Side-chain changes in a nanobody against a ribonuclease P protein

The target was the ribonuclease P protein component from Clostridia.

Target sequence: MREKLTKLKKTQEFKRVYSNGKTVANRFIVMYYMPNGLQVNRAGYSVSKKIGKSVVRNRVKRLLHESFRLLNSNLRQGYDVVFVARGKIAEADFHTLKESIEKLLKKTPLYEEKER

Starting nanobody, numbered sequentially rather than by an antibody scheme: EVQLVESGGRLVRTGGSLRLSCAASGLTSSNYGMSWFRQAPGKEREVVADISARRQLTWHADFVKGRFTISRDNAKNTVYLQMNSLKPEDTAVYYCARATNAFNGGYFHWGQGTQVTVSS

Every structure and binding outcome described here was predicted by computer, and none was measured.

The first mutant, F103R+Y107K in CDR3, ranked better than the starting nanobody and became the parent sequence. R103 kept the backbone hydrogen bond that F103 had made with target S73 and added a hydrogen bond to target N74, so a polar side chain may have suited this polar patch. Binder position 107 only grazed target Q39 as either tyrosine or lysine, but the effects of the two changes could not be separated.

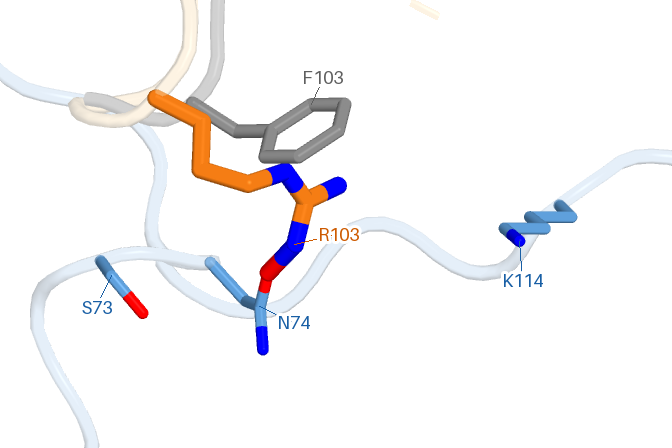
F103R beside target S73, N74 and K114, with the old side chain in gray, the new one in orange and target residues in blue. The close-ups each come from a single predicted structure, whose polar contacts are dashed; the discussion ignores those that don't recur across predictions.

N31R+S52T was a far poorer predicted binder and was dropped. In the parent sequence, N31 in CDR1 had rested against target E115, and S52 in CDR2 against target P109. The mutant could not be placed reliably on the target, leaving no new contacts to explain the result. Either larger side chain might have crowded its site.

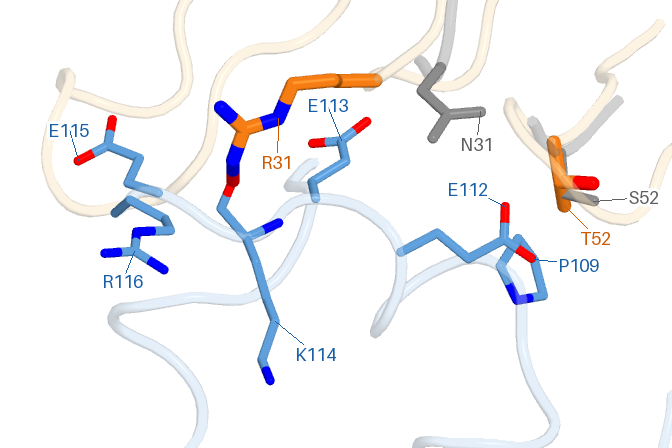
N31R+S52T with target P109, E112, E113 and E115.

With W59S+N101Q, the nanobody ranked far worse, and the parent sequence stayed. Binder W59 had lain across target M34 and P35 and hydrogen-bonded to the N20 backbone, while binder N101 had sat against target N74 and L75. No trustworthy binding mode emerged. Losing the broad tryptophan ring was a plausible cause, although the longer amide at 101 could also have contributed.

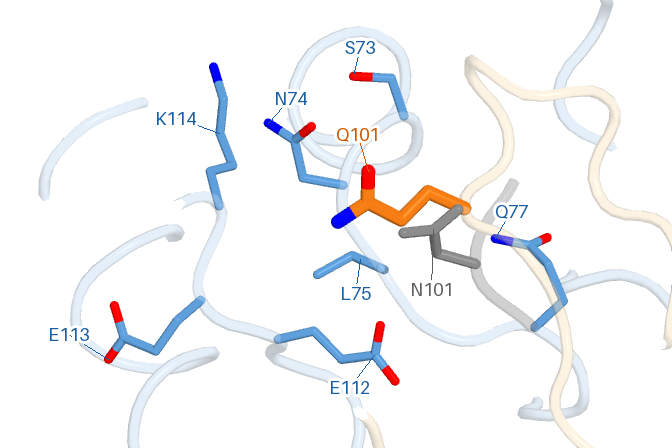
N101Q among target S73, N74, L75 and E112.

L57D+F108L was expected to hurt badly and was not kept. Binder L57 had covered target T108 and P109, and binder F108 had leaned on target L38 and Q39. The mutant's position was too uncertain to interpret, though replacing leucine with a charged group in a largely nonpolar contact would usually be costly.

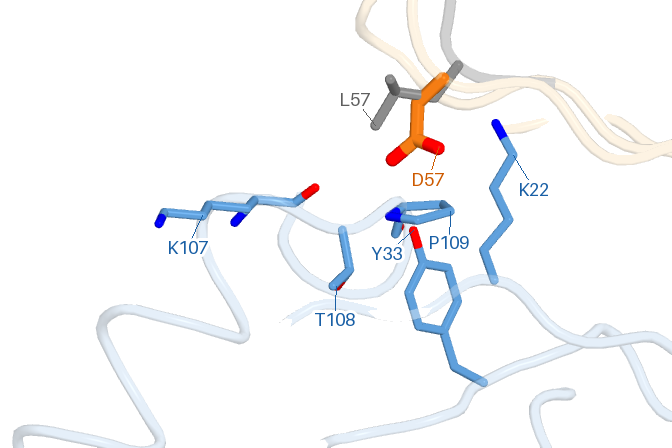
L57D near target K22, T108 and P109.

G33R+L57I ranked far below the parent sequence and was discarded. Binder G33 had hydrogen-bonded through its backbone to target E112, and binder L57 had contacted target T108 and P109. Again the prediction gave no dependable complex. Putting arginine where there had been no side chain seemed the more disruptive change, since isoleucine preserved leucine's size and hydrophobicity.

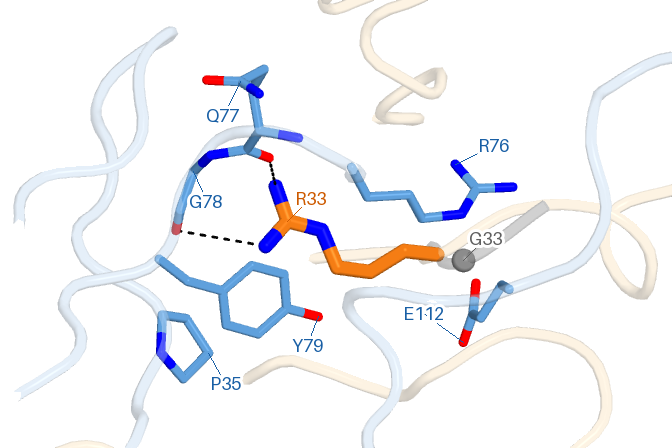
G33R with target P35, R76, Y79 and E112.

M34I+F108R made a better predicted binder, and both changes were carried forward. Binder residue 34 only brushed target R76 before and after. At binder position 108, the ring's contact with target L38 and Q39 gave way to a hydrogen bond from arginine to the L38 backbone, suggesting that this loop suited a long hydrogen-bond donor. Binder A102 also gained a backbone bond with target S73.

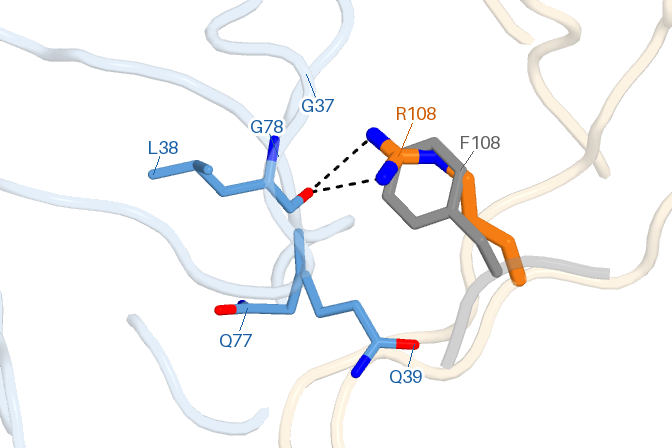
F108R alongside target G37, L38 and Q39.

The mutant I34D+G105A ranked far worse and was set aside. D34 remained at the fringe of target R76, and A105 settled against target Q39. Elsewhere, binder G33, S35 and T100 lost their hydrogen bonds to target E112, R76 and Q77, respectively, although binder Y32, R54 and T58 gained contacts. Residue 34 normally points into a nanobody's core, so a charge there may have distorted CDR1.

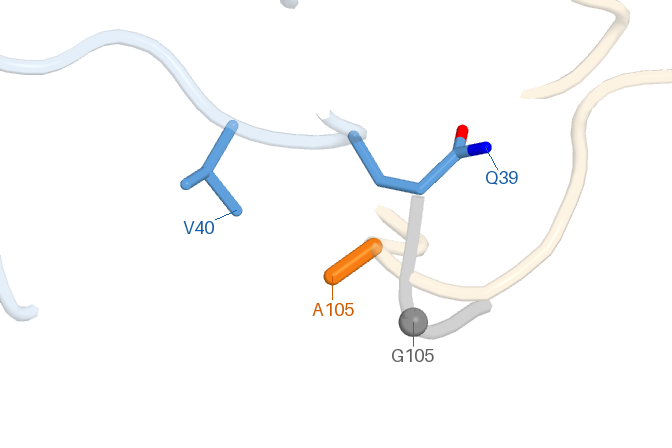
G105A near target Q39 and V40, with the old binder laid onto the new pose.

G33Q+R108M was a much poorer predicted binder, leaving the parent sequence in place. Q33 pressed on target R76 in place of glycine's bond to target E112, and M108 traded the bond to the target L38 backbone for contact with Q39. Target R76 also lost its hydrogen bond to binder S35 and its salt bridge to binder D50. Depriving that arginine of polar partners without supplying others may have been the larger cost.

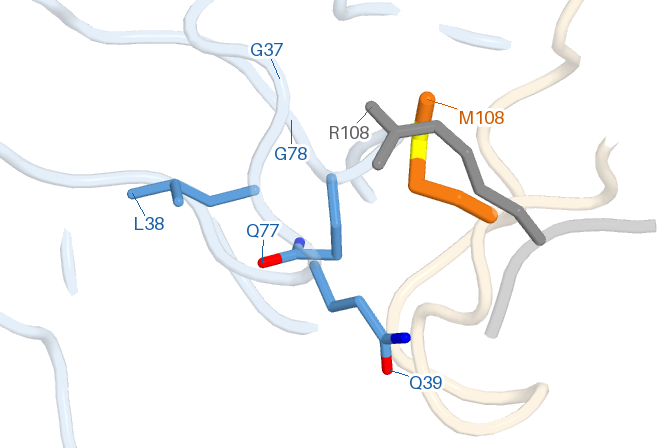
R108M with target L38, Q39 and G78.

Combining G33Q+I34W was expected to hurt greatly, and neither change was retained. Q33 only skimmed target R76 and Y79, and W34 made no consistent contact with the target. Binder S35 and D50 again let go of target R76, and binder T100 lost its backbone bond with target Q77. New contacts from binder R54 and T58 apparently did not compensate. Tryptophan may also have been too large for an inward-facing position.

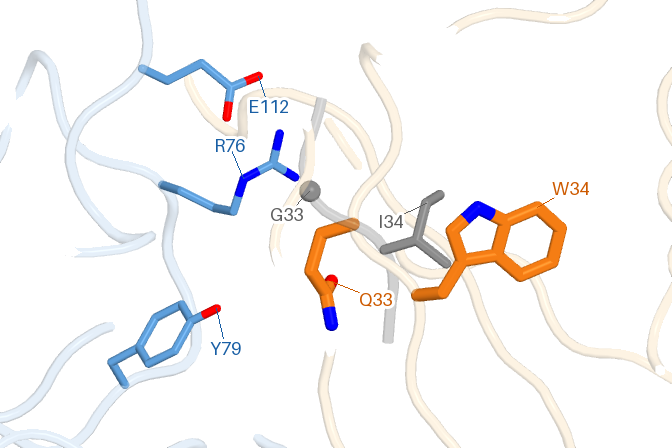
G33Q+I34W beside target R76, Y79 and E112.

N31D+G33V ranked better and became the new parent sequence. Whereas N31 had bonded to target E115, D31 formed a salt bridge and a backbone hydrogen bond with target R76 and also bonded to the target E113 backbone. V33 gave up glycine's bond to target E112 and nestled against target R76 and P109. Binder A99 gained contact with R76 too, and binder N101 gained hydrogen bonds to target N74 and E112.

Binder S35 and D50 lost their bonds to target R76, just as in the G33Q mutants. The likely difference was that D31 now offered the arginine another acidic partner, while valine supplied a compact surface for it to lie on. Neither change was tested alone.

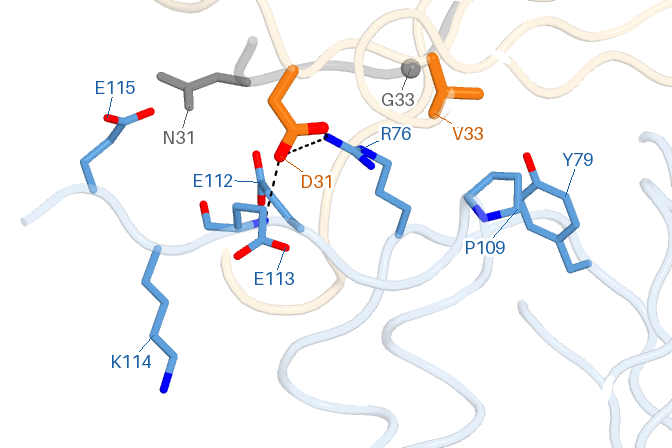
N31D+G33V among target R76, P109, E112, E113 and E115.

R54Y+W59Y in CDR2 gave a far poorer predicted binder and was rejected. Y54 lay along target E113, K114 and E115, where arginine had hardly reached E113. Y59 still covered target M34 and P35 but lost tryptophan's contact and hydrogen bond with target N20, and binder D50, A99 and N101 also lost contacts. Tyrosine may have been unable to span the whole patch that tryptophan occupied.

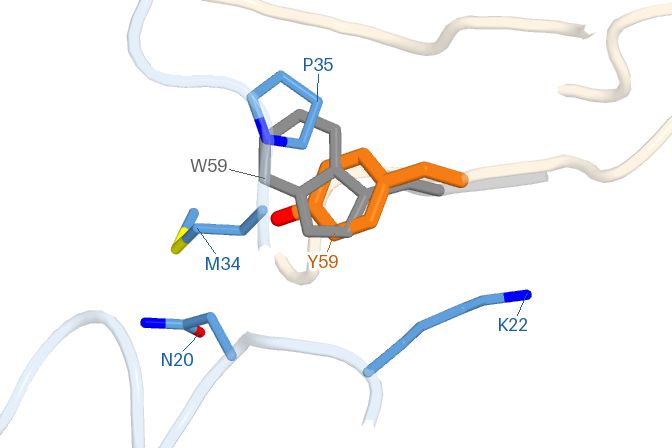
W59Y with target N20, K22, M34 and P35.

D31E+Y32Q was expected to hurt, so the parent sequence stood. E31 kept the backbone hydrogen bond to target R76 but lost the salt bridge and the bond to target E113. Q32 lost tyrosine's faint contact with R76. Because glutamate carries the same charge as aspartate, side-chain length seemed to matter at 31, although removing the neighbouring ring could also have altered the loop.

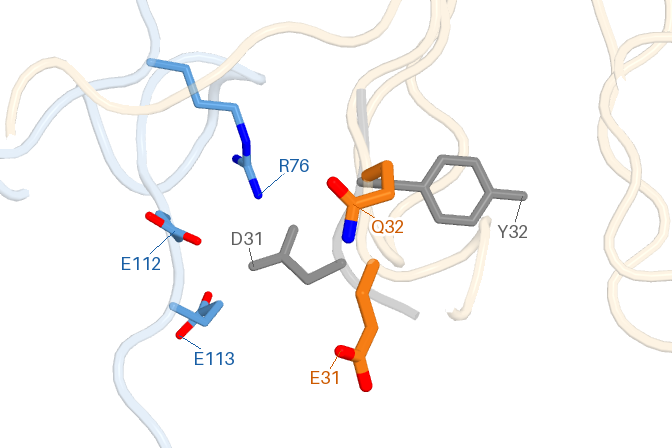
D31E+Y32Q near target R76, E112 and E113.

In CDR3, A99L+R108W ranked worse and was not adopted. L99 met target Q39 and Q77 rather than R76, which alanine had touched. W108 preserved the hydrogen bond to the target L38 backbone and added contact with G37. However, binder V33 and S52 came away from target P109, binder T100 lost its bond with target Q77, and binder R55, despite new hydrogen bonds, sat near the like charge of target R76. The added bulk may have shifted the nanobody.

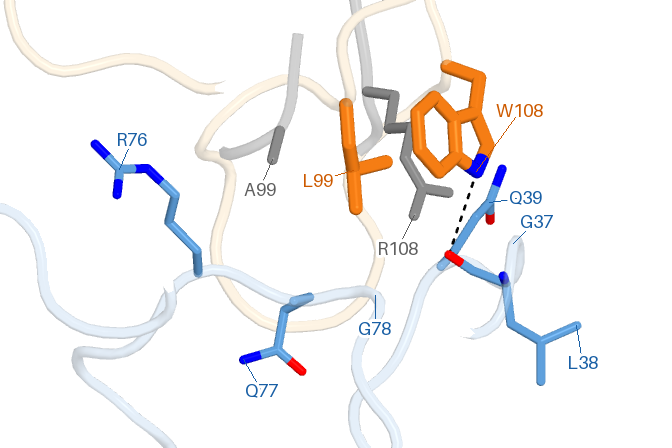
A99L+R108W with target G37, L38, Q39, R76 and Q77.

W59N+R108M ranked far worse than the parent sequence, which was retained. N59 touched target K22 and lost all of tryptophan's contacts with target N20, M34 and P35. M108 exchanged the bond to target L38 for a backbone bond to Q39 and contact with Q39 and G78. Binder D50 also lost its hydrogen bond to target Y79. Each replacement of W59 had accompanied a large drop, which pointed to the tryptophan, though always alongside a second change.

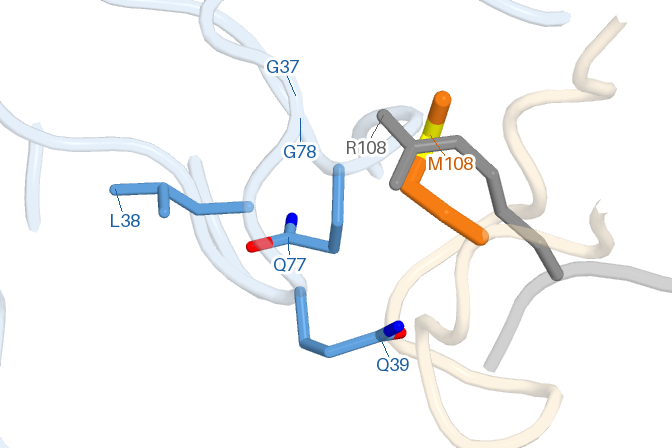
R108M beside target L38, Q39, Q77 and G78.

S52W+R103N was expected to make little difference, and the parent sequence was kept. W52 extended serine's contact with target P109 to K107 and T108, while binder L57 lost its own contact with T108. N103 retained the backbone bond with target S73 and swapped a salt bridge to target E112 for a hydrogen bond to N74. Gains and losses may have roughly cancelled.

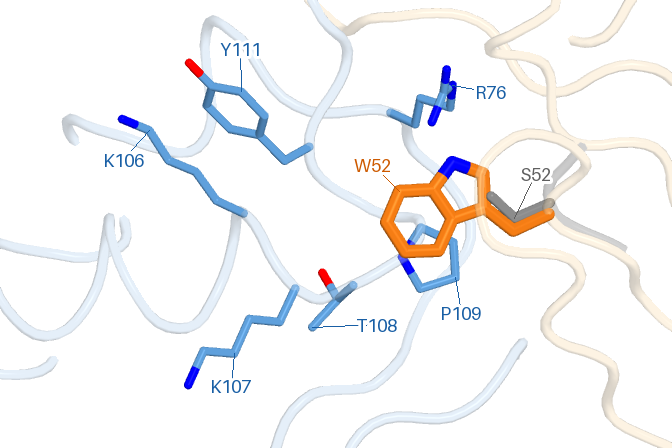
S52W alongside target K107, T108 and P109.

A102R+R103K ranked about level with the parent sequence and did not replace it. R102 kept alanine's contacts and reached a salt bridge with target E3, while K103 lost the one with target E112. The backbone bonds to target L75 and S73 survived, suggesting that this part of CDR3 relied more on its main chain than on a particular charge pair.

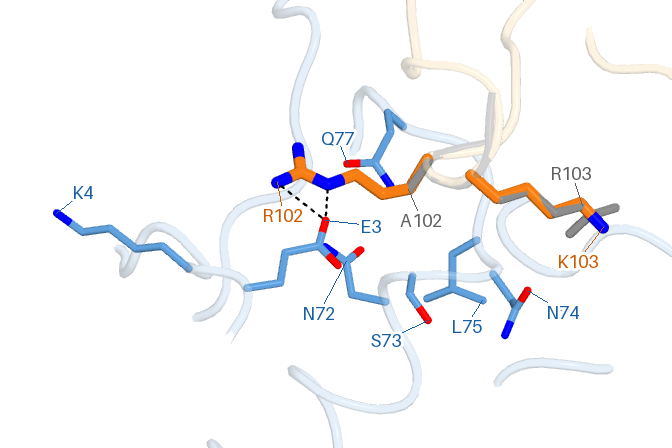
A102R+R103K with target E3, S73, N74, L75 and Q77.

The A102T+R108W mutant was a far poorer predicted binder and went no further. Binder A102 had fitted against target S73 and Q77 and bonded to the L75 backbone, and binder R108 had bonded to the target L38 backbone. No reliable arrangement was found for the mutant. Since W108 had allowed one alongside A99L, threonine's branching close to the backbone, or this particular combination, may have been responsible.

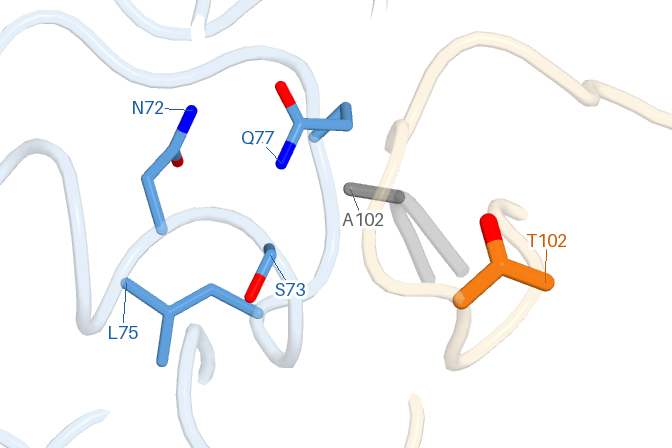
A102T near target N72, S73, L75 and Q77, with the mutant laid onto the earlier design's pose.

L57I+A102Y was about as good a predicted binder as the parent sequence, which stayed unchanged. I57 met target T108 and P109 as leucine had. Y102 kept alanine's contacts and added target E3 and N72, while binder N101 lost its packing against target L75 and binder R103 altered its bond to target S73. Position 102 apparently had room for a large side chain, with no clear benefit.

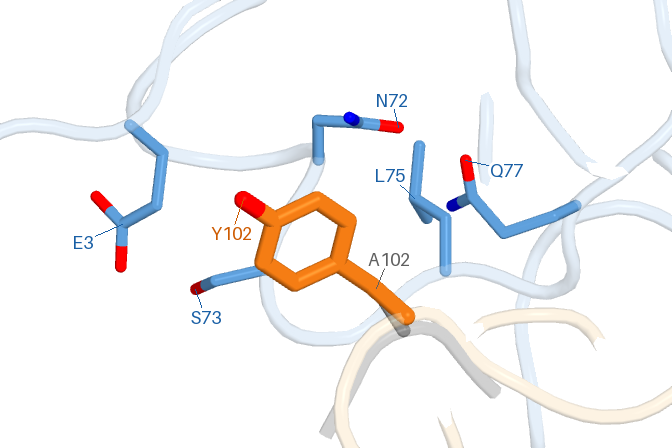
A102Y among target E3, N72, S73, L75 and Q77.

V33G+R108Y ranked worse and was not carried forward. Y108 kept the hydrogen bond to the target L38 backbone and lay against L38 and Q39. With glycine back, the earlier bonds returned, from binder G33 to target E112 and from binder S35 and D50 to target R76. Valine's contacts disappeared, however, and binder D31 and A99 lost their hold on R76. This suggested that D31 needed V33 in order to engage the arginine, although the change at 108 prevented a clean test.

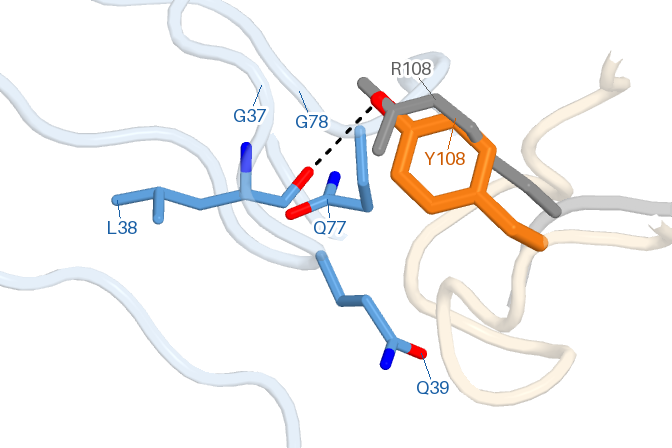
R108Y beside target G37, L38 and Q39.

The best design overall was the mutant made by N31D+G33V, which carried N31D+G33V+M34I+F103R+Y107K+F108R relative to the start. It ranked far better than the starting nanobody, and its interface was predicted with confidence.

Final sequence: EVQLVESGGRLVRTGGSLRLSCAASGLTSSDYVISWFRQAPGKEREVVADISARRQLTWHADFVKGRFTISRDNAKNTVYLQMNSLKPEDTAVYYCARATNARNGGKRHWGQGTQVTVSS

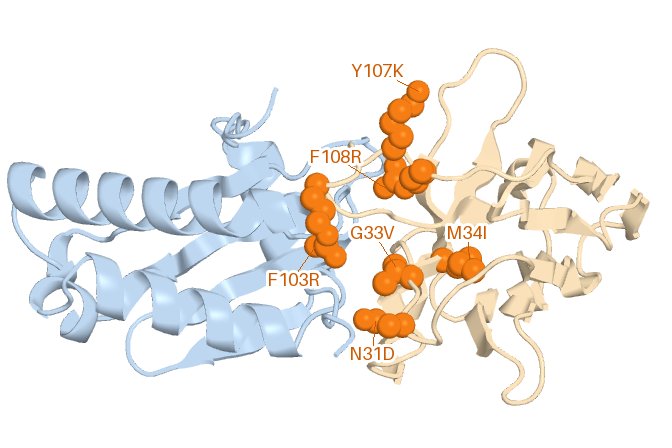
The whole final complex, with the target in pale blue, the binder in pale orange and side chains that differ from the start as orange spheres.

Taken together, the predictions favored a binder that surrounded target R76 with a short acidic side chain at 31, a compact hydrophobic one at 33 and a small one at 99. They also favored tryptophan at binder position 59, spanning target N20, M34 and P35, and leucine or isoleucine at 57 against target T108 and P109. In CDR3, binder residues 100 to 103 needed to stay placed for hydrogen bonds to the target backbone between S73 and Q77, though several side chains were tolerated at 102 and 103. Arginine was the preferred residue at binder position 108, bonding to the target L38 backbone.

The predictions disfavored mutants that replaced binder W59, lengthened D31, enlarged A99, or introduced arginine or glutamine at 33, aspartate or tryptophan at 34, aspartate at 57 or threonine at 102. Because changes always came in pairs, these single-position preferences remained inferences. Extra contacts from bulky side chains brought no predicted gain, and the favored design combined a well-placed acidic partner for target R76 with intact nonpolar contacts and backbone bonds around it.